Side-chain changes in a nanobody against an Actinomycetota HIT domain-containing protein

The starting design was a 116-residue nanobody (VHH), modelled against a HIT domain-containing protein from Actinomycetota. Every structure and binding effect described here was computed, not measured.

Target sequence: MDCIFCKIAAGEIAAKTVAETAKTIAFWDISPQQPVHVLLVPKIHYENIAELSTGSPEHLVDLMQLGTKVAEELSTGSFRFTFNTGVEAGQSVFHVHGHITSTTPKA

Starting nanobody: EVQLVESGGGLVQPGRSLTLSCAASGFTVDRLLMGWYRQAPGKQRELVAAILGDSTDYADSVKGRFTISRDNAKNSIYLQMNSLRPEDTALYYCAAIDMSLDKFYWGQGTQVTVSS

Predicted starting complex, target first:
């Protein structure tokens, strides 16, 4: 059984890509909650950010670097980078993903 | 409120075809990742087909036999199931994934039974 974010990261389901590295894909959310809403997904499967940070620090660093670069390119420099961890925090897809959100898009 | 209502399940003989429908309300079907999942007795729920925008993907076990499609005017998705086999017997669920809210939405399911 394949994970939806694994499929997007592998290119099996095409998302609207913002940027990509060998370890991470960043793509526009299809139903954005703010003027800037981009998802950051590592190309390796871990269920949450805590497991990623322990299991593959190199993917964590790449994810954070790409995410902040994208946020700085798309916003005025004010943004949130959020990870939901666990069902009680609202996580429904158990492949680590971060949300870059900003109300101040770059003009 | 988001609702997904499946229909079209039933009992069919091997080799026959069946079309499942999923009517959505509370969102438009082109704004979320949509899919069909199935669960056979004693097995885990598995992804059968997914659609995001114009991109589709399928489980290997159904490629070439099943087709997912979307009709924006009827706010519905469909699963055309051809060349049905007994191992396709399962409860089939329509799903919508709102990646921005980190939410899965599920229908109640429609039973497909393939047997002689």
């Amino acid at each position: 059984m394949d994970c939806i974010f694994c499929k997007i990261a592998a290119g099996e389901i095409a998302a609207k890509t913002v940027a990509e590295t060998a370890k991470t894909i960043a793509f526009w959310d299809i139903s954005p909650q703010q003027p800037v809403h981009v998802l950051l997904v590592p190309k390796i499967h871990y269920e949450n950010i805590a497991e990623l940070s322990t299991g593959s620090p190199e993917h964590l660093v790449d994810l954070m670097q790409l995410g902040t670069k994208v946020a700085e390119e798309l916003s005025t420099g004010s943004f949130r980078f959020t990870f939901n961890t666990g069902v009680e925090a609202g996580q429904s897809v158990f492949h680590v993903h971060g949300h870059i959100t900003s109300t101040t898009p770059k003009a | 409120e988001v609702q997904l209502v499946e229909s079209g399940g039933g009992l069919v003989q091997p080799g026959r075809s069946l079309t499942l429908s999923c009517a959505a309300s509370g969102f438009t079907v082109d704004r979320l990742l949509m899919g069909w999942y199935r669960q056979a007795p004693g097995k885990q729920r598995e992804l059968v087909a997914a659609i995001l925008g114009d991109s589709t993907d399928y489980a290997d076990s159904v490629k070439g036999r099943f087709t997912i499609s979307r009709d924006n005017a009827k706010n519905s998705i469909y699963l055309q199931m051809n060349s049905l086999r007994p191992e396709d017997t399962a409860l089939y669920y329509c799903a919508a994934i709102d990646m921005s809210l980190d939410k899965f939405y599920w229908g109640q399911g429609t039973q497909v039974t393939v047997s002689s």

Numbering runs sequentially along each chain, not by an antibody scheme. In the nanobody's CDR3, M99 lay against the hydrophobic target residues F5, F27 and L39. Binder S100 hydrogen-bonded to target D29, S31 and Q33, and binder D102 to target N84, S92 and H97. CDR2 covered the target loop around I13 to A15, while binder L33 and I97 met the target's helical I4.

Each candidate was made from the best nanobody so far, called the parent sequence.

1. R31Y+F104H underperformed badly in silico. In the parent, binder R31 in CDR1 hydrogen-bonded through its backbone to target S31, and binder F104 in CDR3 rested on target S92 and V93. The candidate could not be placed reliably. Histidine may be too polar a partner for valine, but neither change was tested alone.

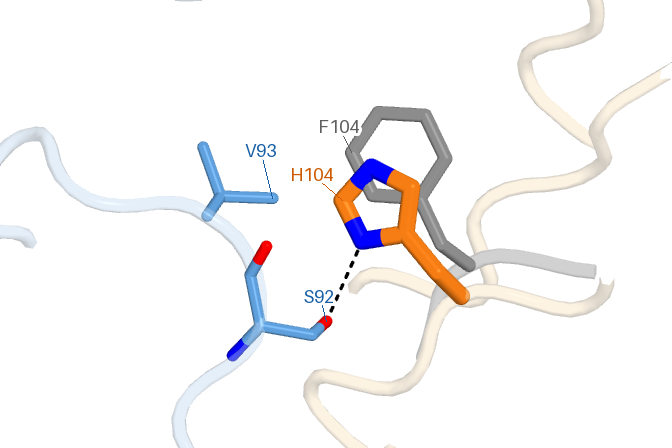
F104H beside target S92 and V93, with the old side chain in gray, the new one in orange and target residues in blue. Here and below, any dashes link polar atoms that lie close in one sampled model; the text goes by what most predictions agree on, which may be fewer bonds.

2. D102L was predicted to bind much more weakly. The CDR3 aspartate had hydrogen-bonded to target N84, H97 and the backbone of S92, and no dependable binding mode emerged without it. A leucine side chain cannot form such bonds, so it probably left this polar site unsatisfied.

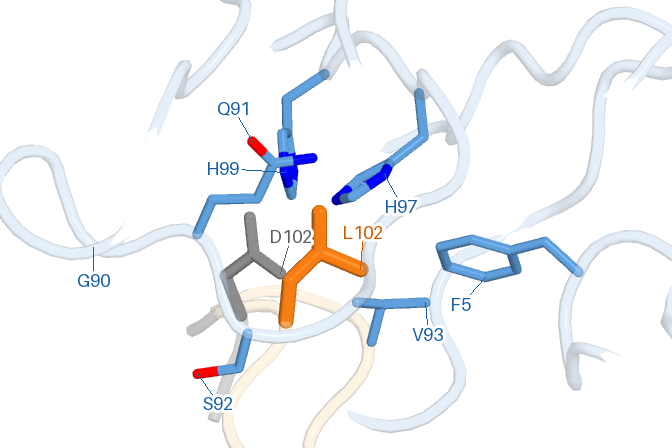
D102L, overlaid on the parent's pose, with target F5, G90 to V93, H97 and H99.

3. K103P came out far behind in the prediction. This CDR3 lysine had only grazed target S92, so lost contacts hardly explain why the candidate had no clear placement. Proline restricts the backbone and removes its amide hydrogen, which may have distorted the loop next to binder D102.

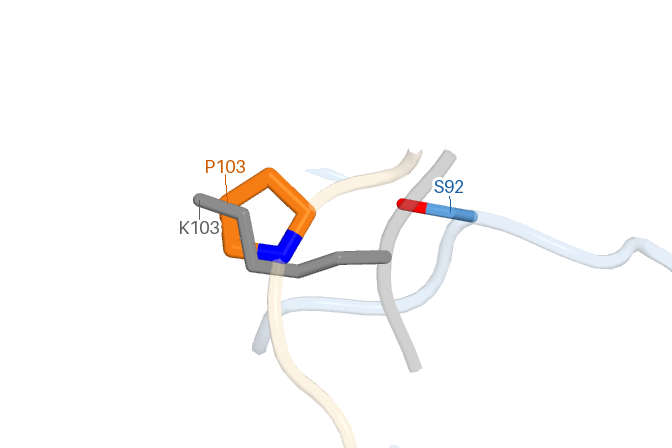
K103P, overlaid on the parent's pose, near target S92.

4. S55F was computed to be strongly unfavorable. The small CDR2 serine had sat against target A14 and hydrogen-bonded to its backbone. The candidate's position was uncertain, but a bulky ring with no hydroxyl would plausibly fit poorly so close to the target's main chain.

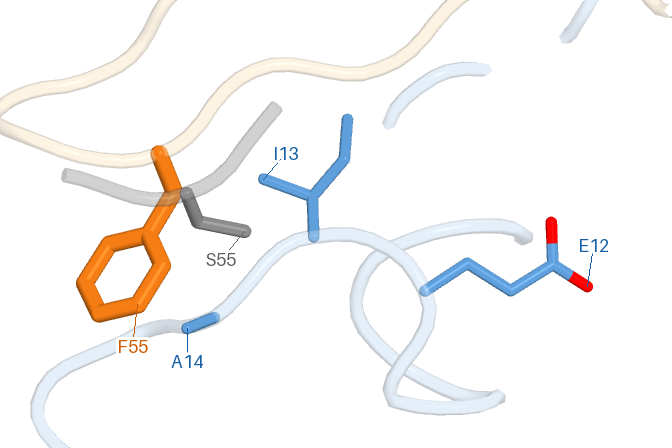
S55F beside target E12, I13 and A14.

5. D57K+S100K underperformed by a wide margin in silico. Binder D57 had formed a salt bridge with target K7, and binder S100 had bonded into the target's D29 to Q33 loop. No trustworthy complex was obtained. Repulsion from target K7 and crowding at the serine's site are both possible, and this pair cannot distinguish them.

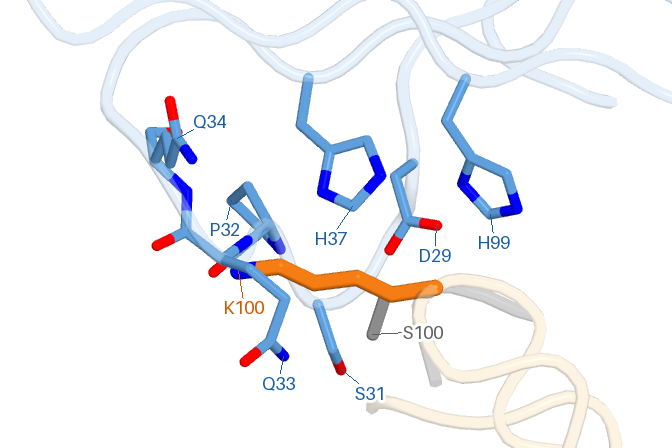
S100K, overlaid on the parent's pose, with target D29, S31 to Q34, H37 and H99.

6. D30G+L101G was predicted to bind more weakly. Binder D30 in CDR1 had made only glancing contact with target I30, while binder L101 in CDR3 leaned on target Q33. The candidate's placement was unresolved. The glycines removed those side chains and may also have loosened both loops.

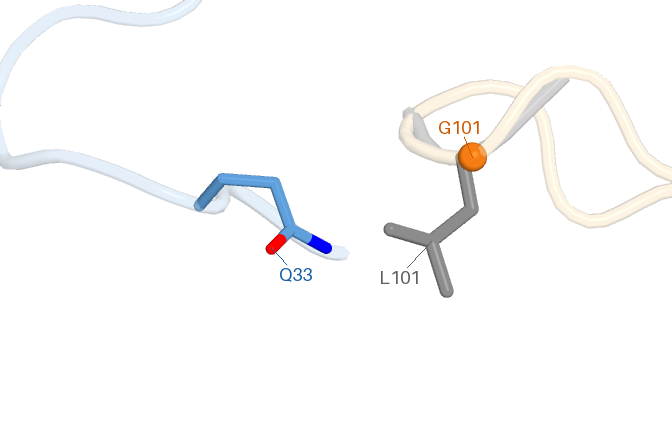
L101G next to target Q33.

7. D57H+D102N came out about level in the prediction, and the parent sequence was kept. Binder H57 gave up the salt bridge but lay against target K7, E12 and I13. Binder N102 retained hydrogen bonds to target S92 and H97, lost the one to N84 and added one to the V93 backbone. Set beside D102L, this suggested that position 102 depended more on hydrogen bonding than on charge, although the paired changes could have offset each other.

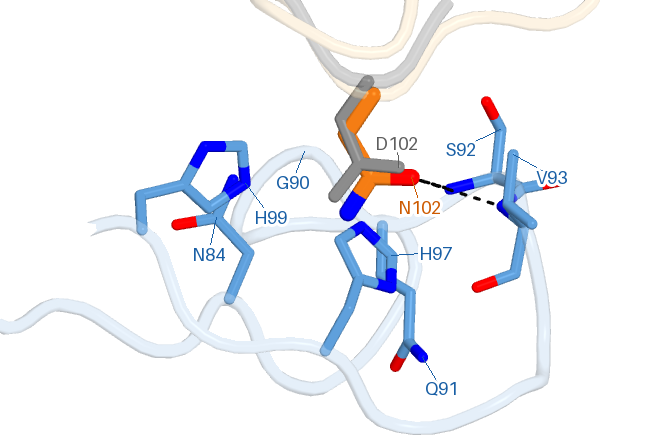
D102N among target N84, G90 to V93, H97 and H99.

8. L52M+L101R outperformed the parent by a large margin in silico and became the new parent sequence. In CDR2, M52 kept contact with target I13 and A15 and reached the helical I8 in place of I30. In CDR3, R101 still lay along target Q33 and now hydrogen-bonded to it, while binder F104 lost contact with target S92 and V93. Methionine's flexible reach or arginine's polar tip could account for the gain, or both together.

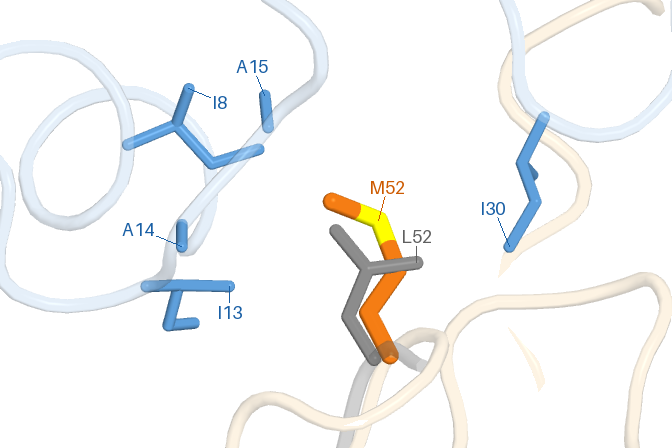
L52M with target I8, I13, A14, A15 and I30.

9. R101W was computed to be highly unfavorable. Tryptophan still touched target Q33 but made no hydrogen bond to it, and binder S100 traded its own bond to Q33 for one to target D29. The glutamine therefore seemed to need a polar partner more than a large surface to rest on.

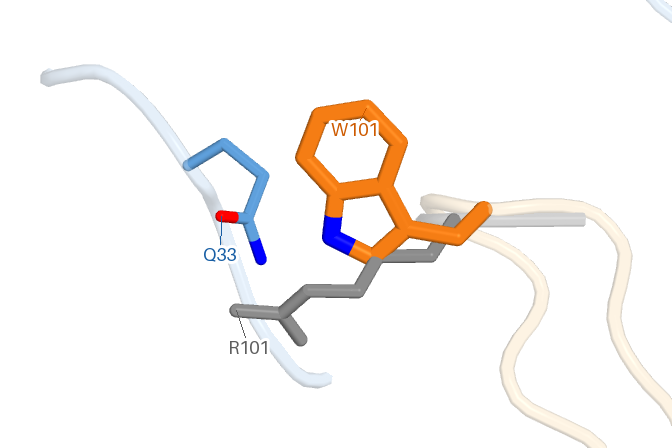
R101W against target Q33.

10. S100T fell far behind in the prediction. Threonine kept the backbone-mediated bonds to target D29 and S31, added a side-chain bond to D29 and touched H37. However, the hydrogen bond to target Q33 disappeared, as did binder R101's packing against that residue. The extra methyl group may have been enough to upset a tight polar arrangement.

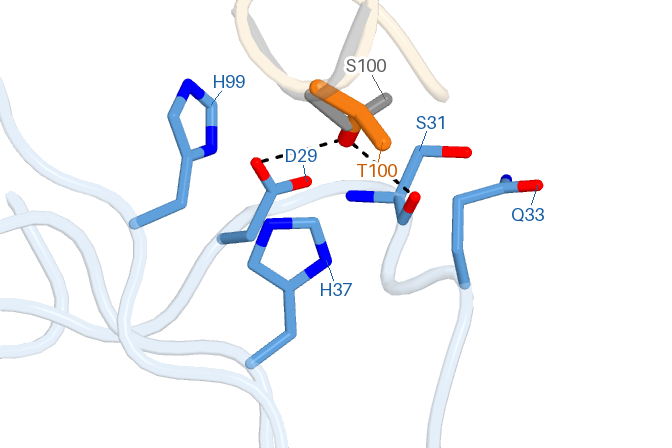
S100T with target D29, S31, Q33, H37 and H99.

11. M99R was predicted to bind far more weakly. The CDR3 methionine had nestled against target F5 from a helix and F27 and L39 from the strands. With arginine there was no convincing docked arrangement, most likely because burying a charge in that hydrophobic patch is costly.

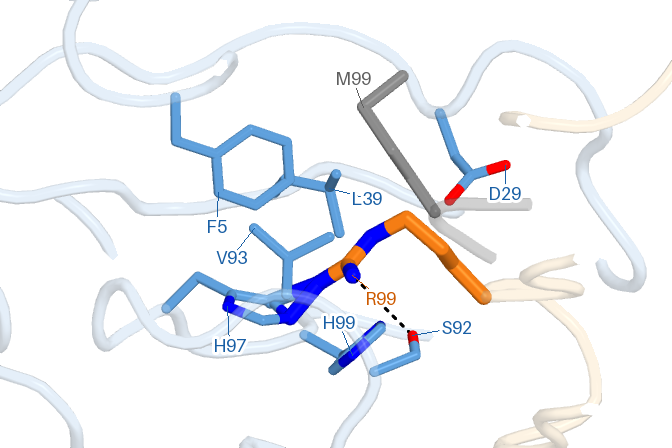
M99R amid target F5, D29, L39, S92, V93, H97 and H99.

12. G53L came out ahead in the prediction and was carried forward. The CDR2 glycine had scarcely reached target I30, whereas leucine lay against both I30 and K16. It probably filled unused space, pairing its nonpolar side chain with the isoleucine and the lysine's hydrocarbon stem.

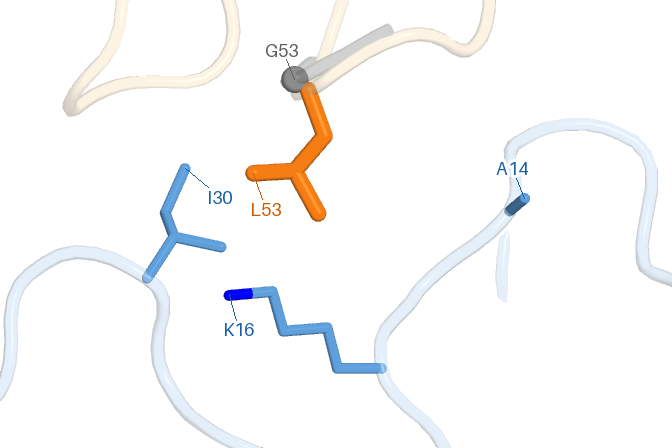
G53L beside target A14, K16 and I30.

13. L33F+S55T underperformed severely in silico. Binder F33 in CDR1 still met target I4, and binder T55 kept the serine's contacts with target I13 and A14, including the backbone hydrogen bond. Nearby packing shifted, with binder L47 leaving target K7 and binder L53 replacing M52 on target A15. These contacts do not readily explain so large a drop, though added bulk at either site is a possibility.

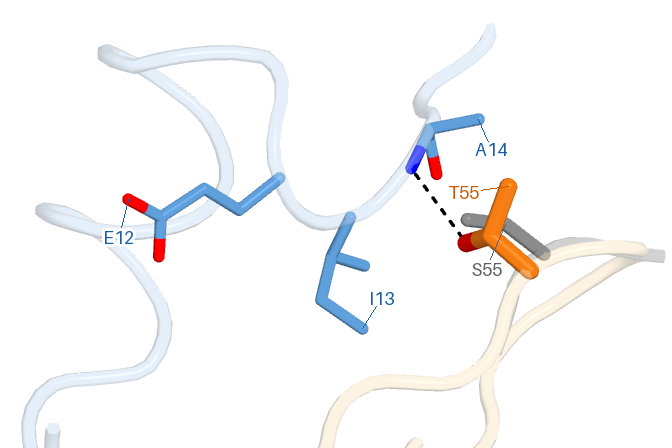
S55T alongside target E12, I13 and A14.

14. I97L was computed to be favorable and joined the parent sequence. Isoleucine at this CDR3 position had touched target I4, while leucine spanned I4 and V93. Binder M99 also gained target I8 and binder F104 regained target V93, although binder M52 and S55 lost contact with target I8 and I13, respectively. Moving the side chain's branch point apparently let CDR3 settle better against the nonpolar surface.

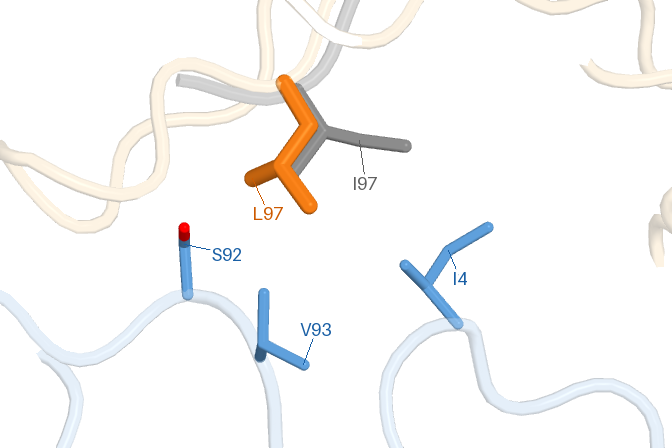
I97L with target I4, S92 and V93.

15. L32I was predicted to bind more weakly. The CDR1 leucine had only skimmed target I30 and S31, and isoleucine skimmed I30 alone. Such marginal contacts leave the result unexplained, though an effect on the loop's own shape is conceivable.

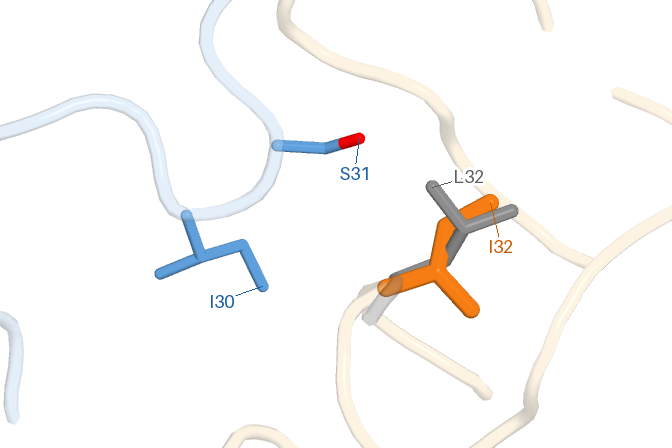
L32I near target I30 and S31.

16. D57L performed about as well as the parent in silico and was not adopted. Leucine stayed against target K7, E12 and I13, losing both the salt bridge to K7 and the like-charge proximity to E12. Those effects may have roughly cancelled, which would also fit the level result for the candidate containing D57H.

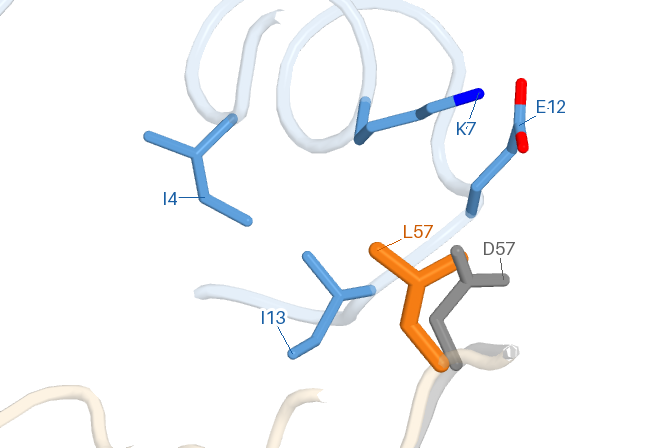
D57L with target I4, K7, E12 and I13.

The best design overall was candidate 14, which carried L52M+G53L+I97L+L101R. It was predicted to bind much more tightly than the start, and its interface was modelled with confidence.

Final nanobody: EVQLVESGGGLVQPGRSLTLSCAASGFTVDRLLMGWYRQAPGKQRELVAAIMLDSTDYADSVKGRFTISRDNAKNSIYLQMNSLRPEDTALYYCAALDMSRDKFYWGQGTQVTVSS

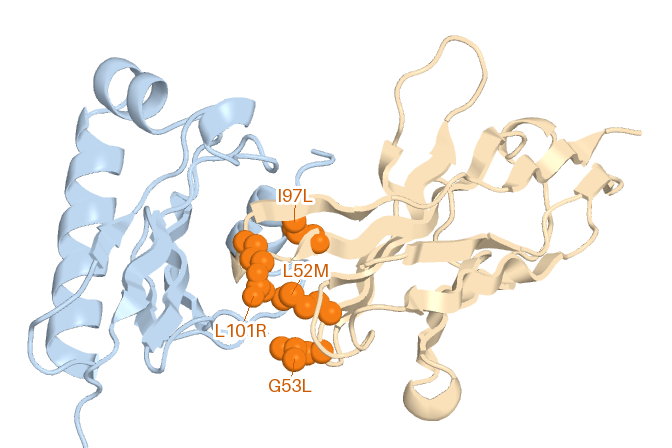
The whole final complex, with the target in pale blue, the binder in pale orange and the side chains that differ from the start as orange spheres.

Against this target, the predictions favored a CDR3 that combined hydrophobic packing with closely fitted hydrogen bonds. On the nonpolar side, that meant leucine at binder 97 across target I4 and V93, and methionine at 99 against target F5, I8, F27 and L39. On the polar side, it meant serine at 100 and arginine at 101, both bonding to target Q33, with aspartate or possibly asparagine at 102 facing target S92 and H97.

In CDR2, they favored leucine at 53 against target K16 and I30, and a small serine at 55 beside the target's A14 backbone. Methionine at 52 belonged to the best design but was never tested alone, and position 57 did not need its salt bridge.

The single changes to avoid, according to the predictions, were arginine at binder 99, threonine at 100, tryptophan at 101, leucine at 102, proline at 103, phenylalanine at 55 and, less severely, isoleucine at 32.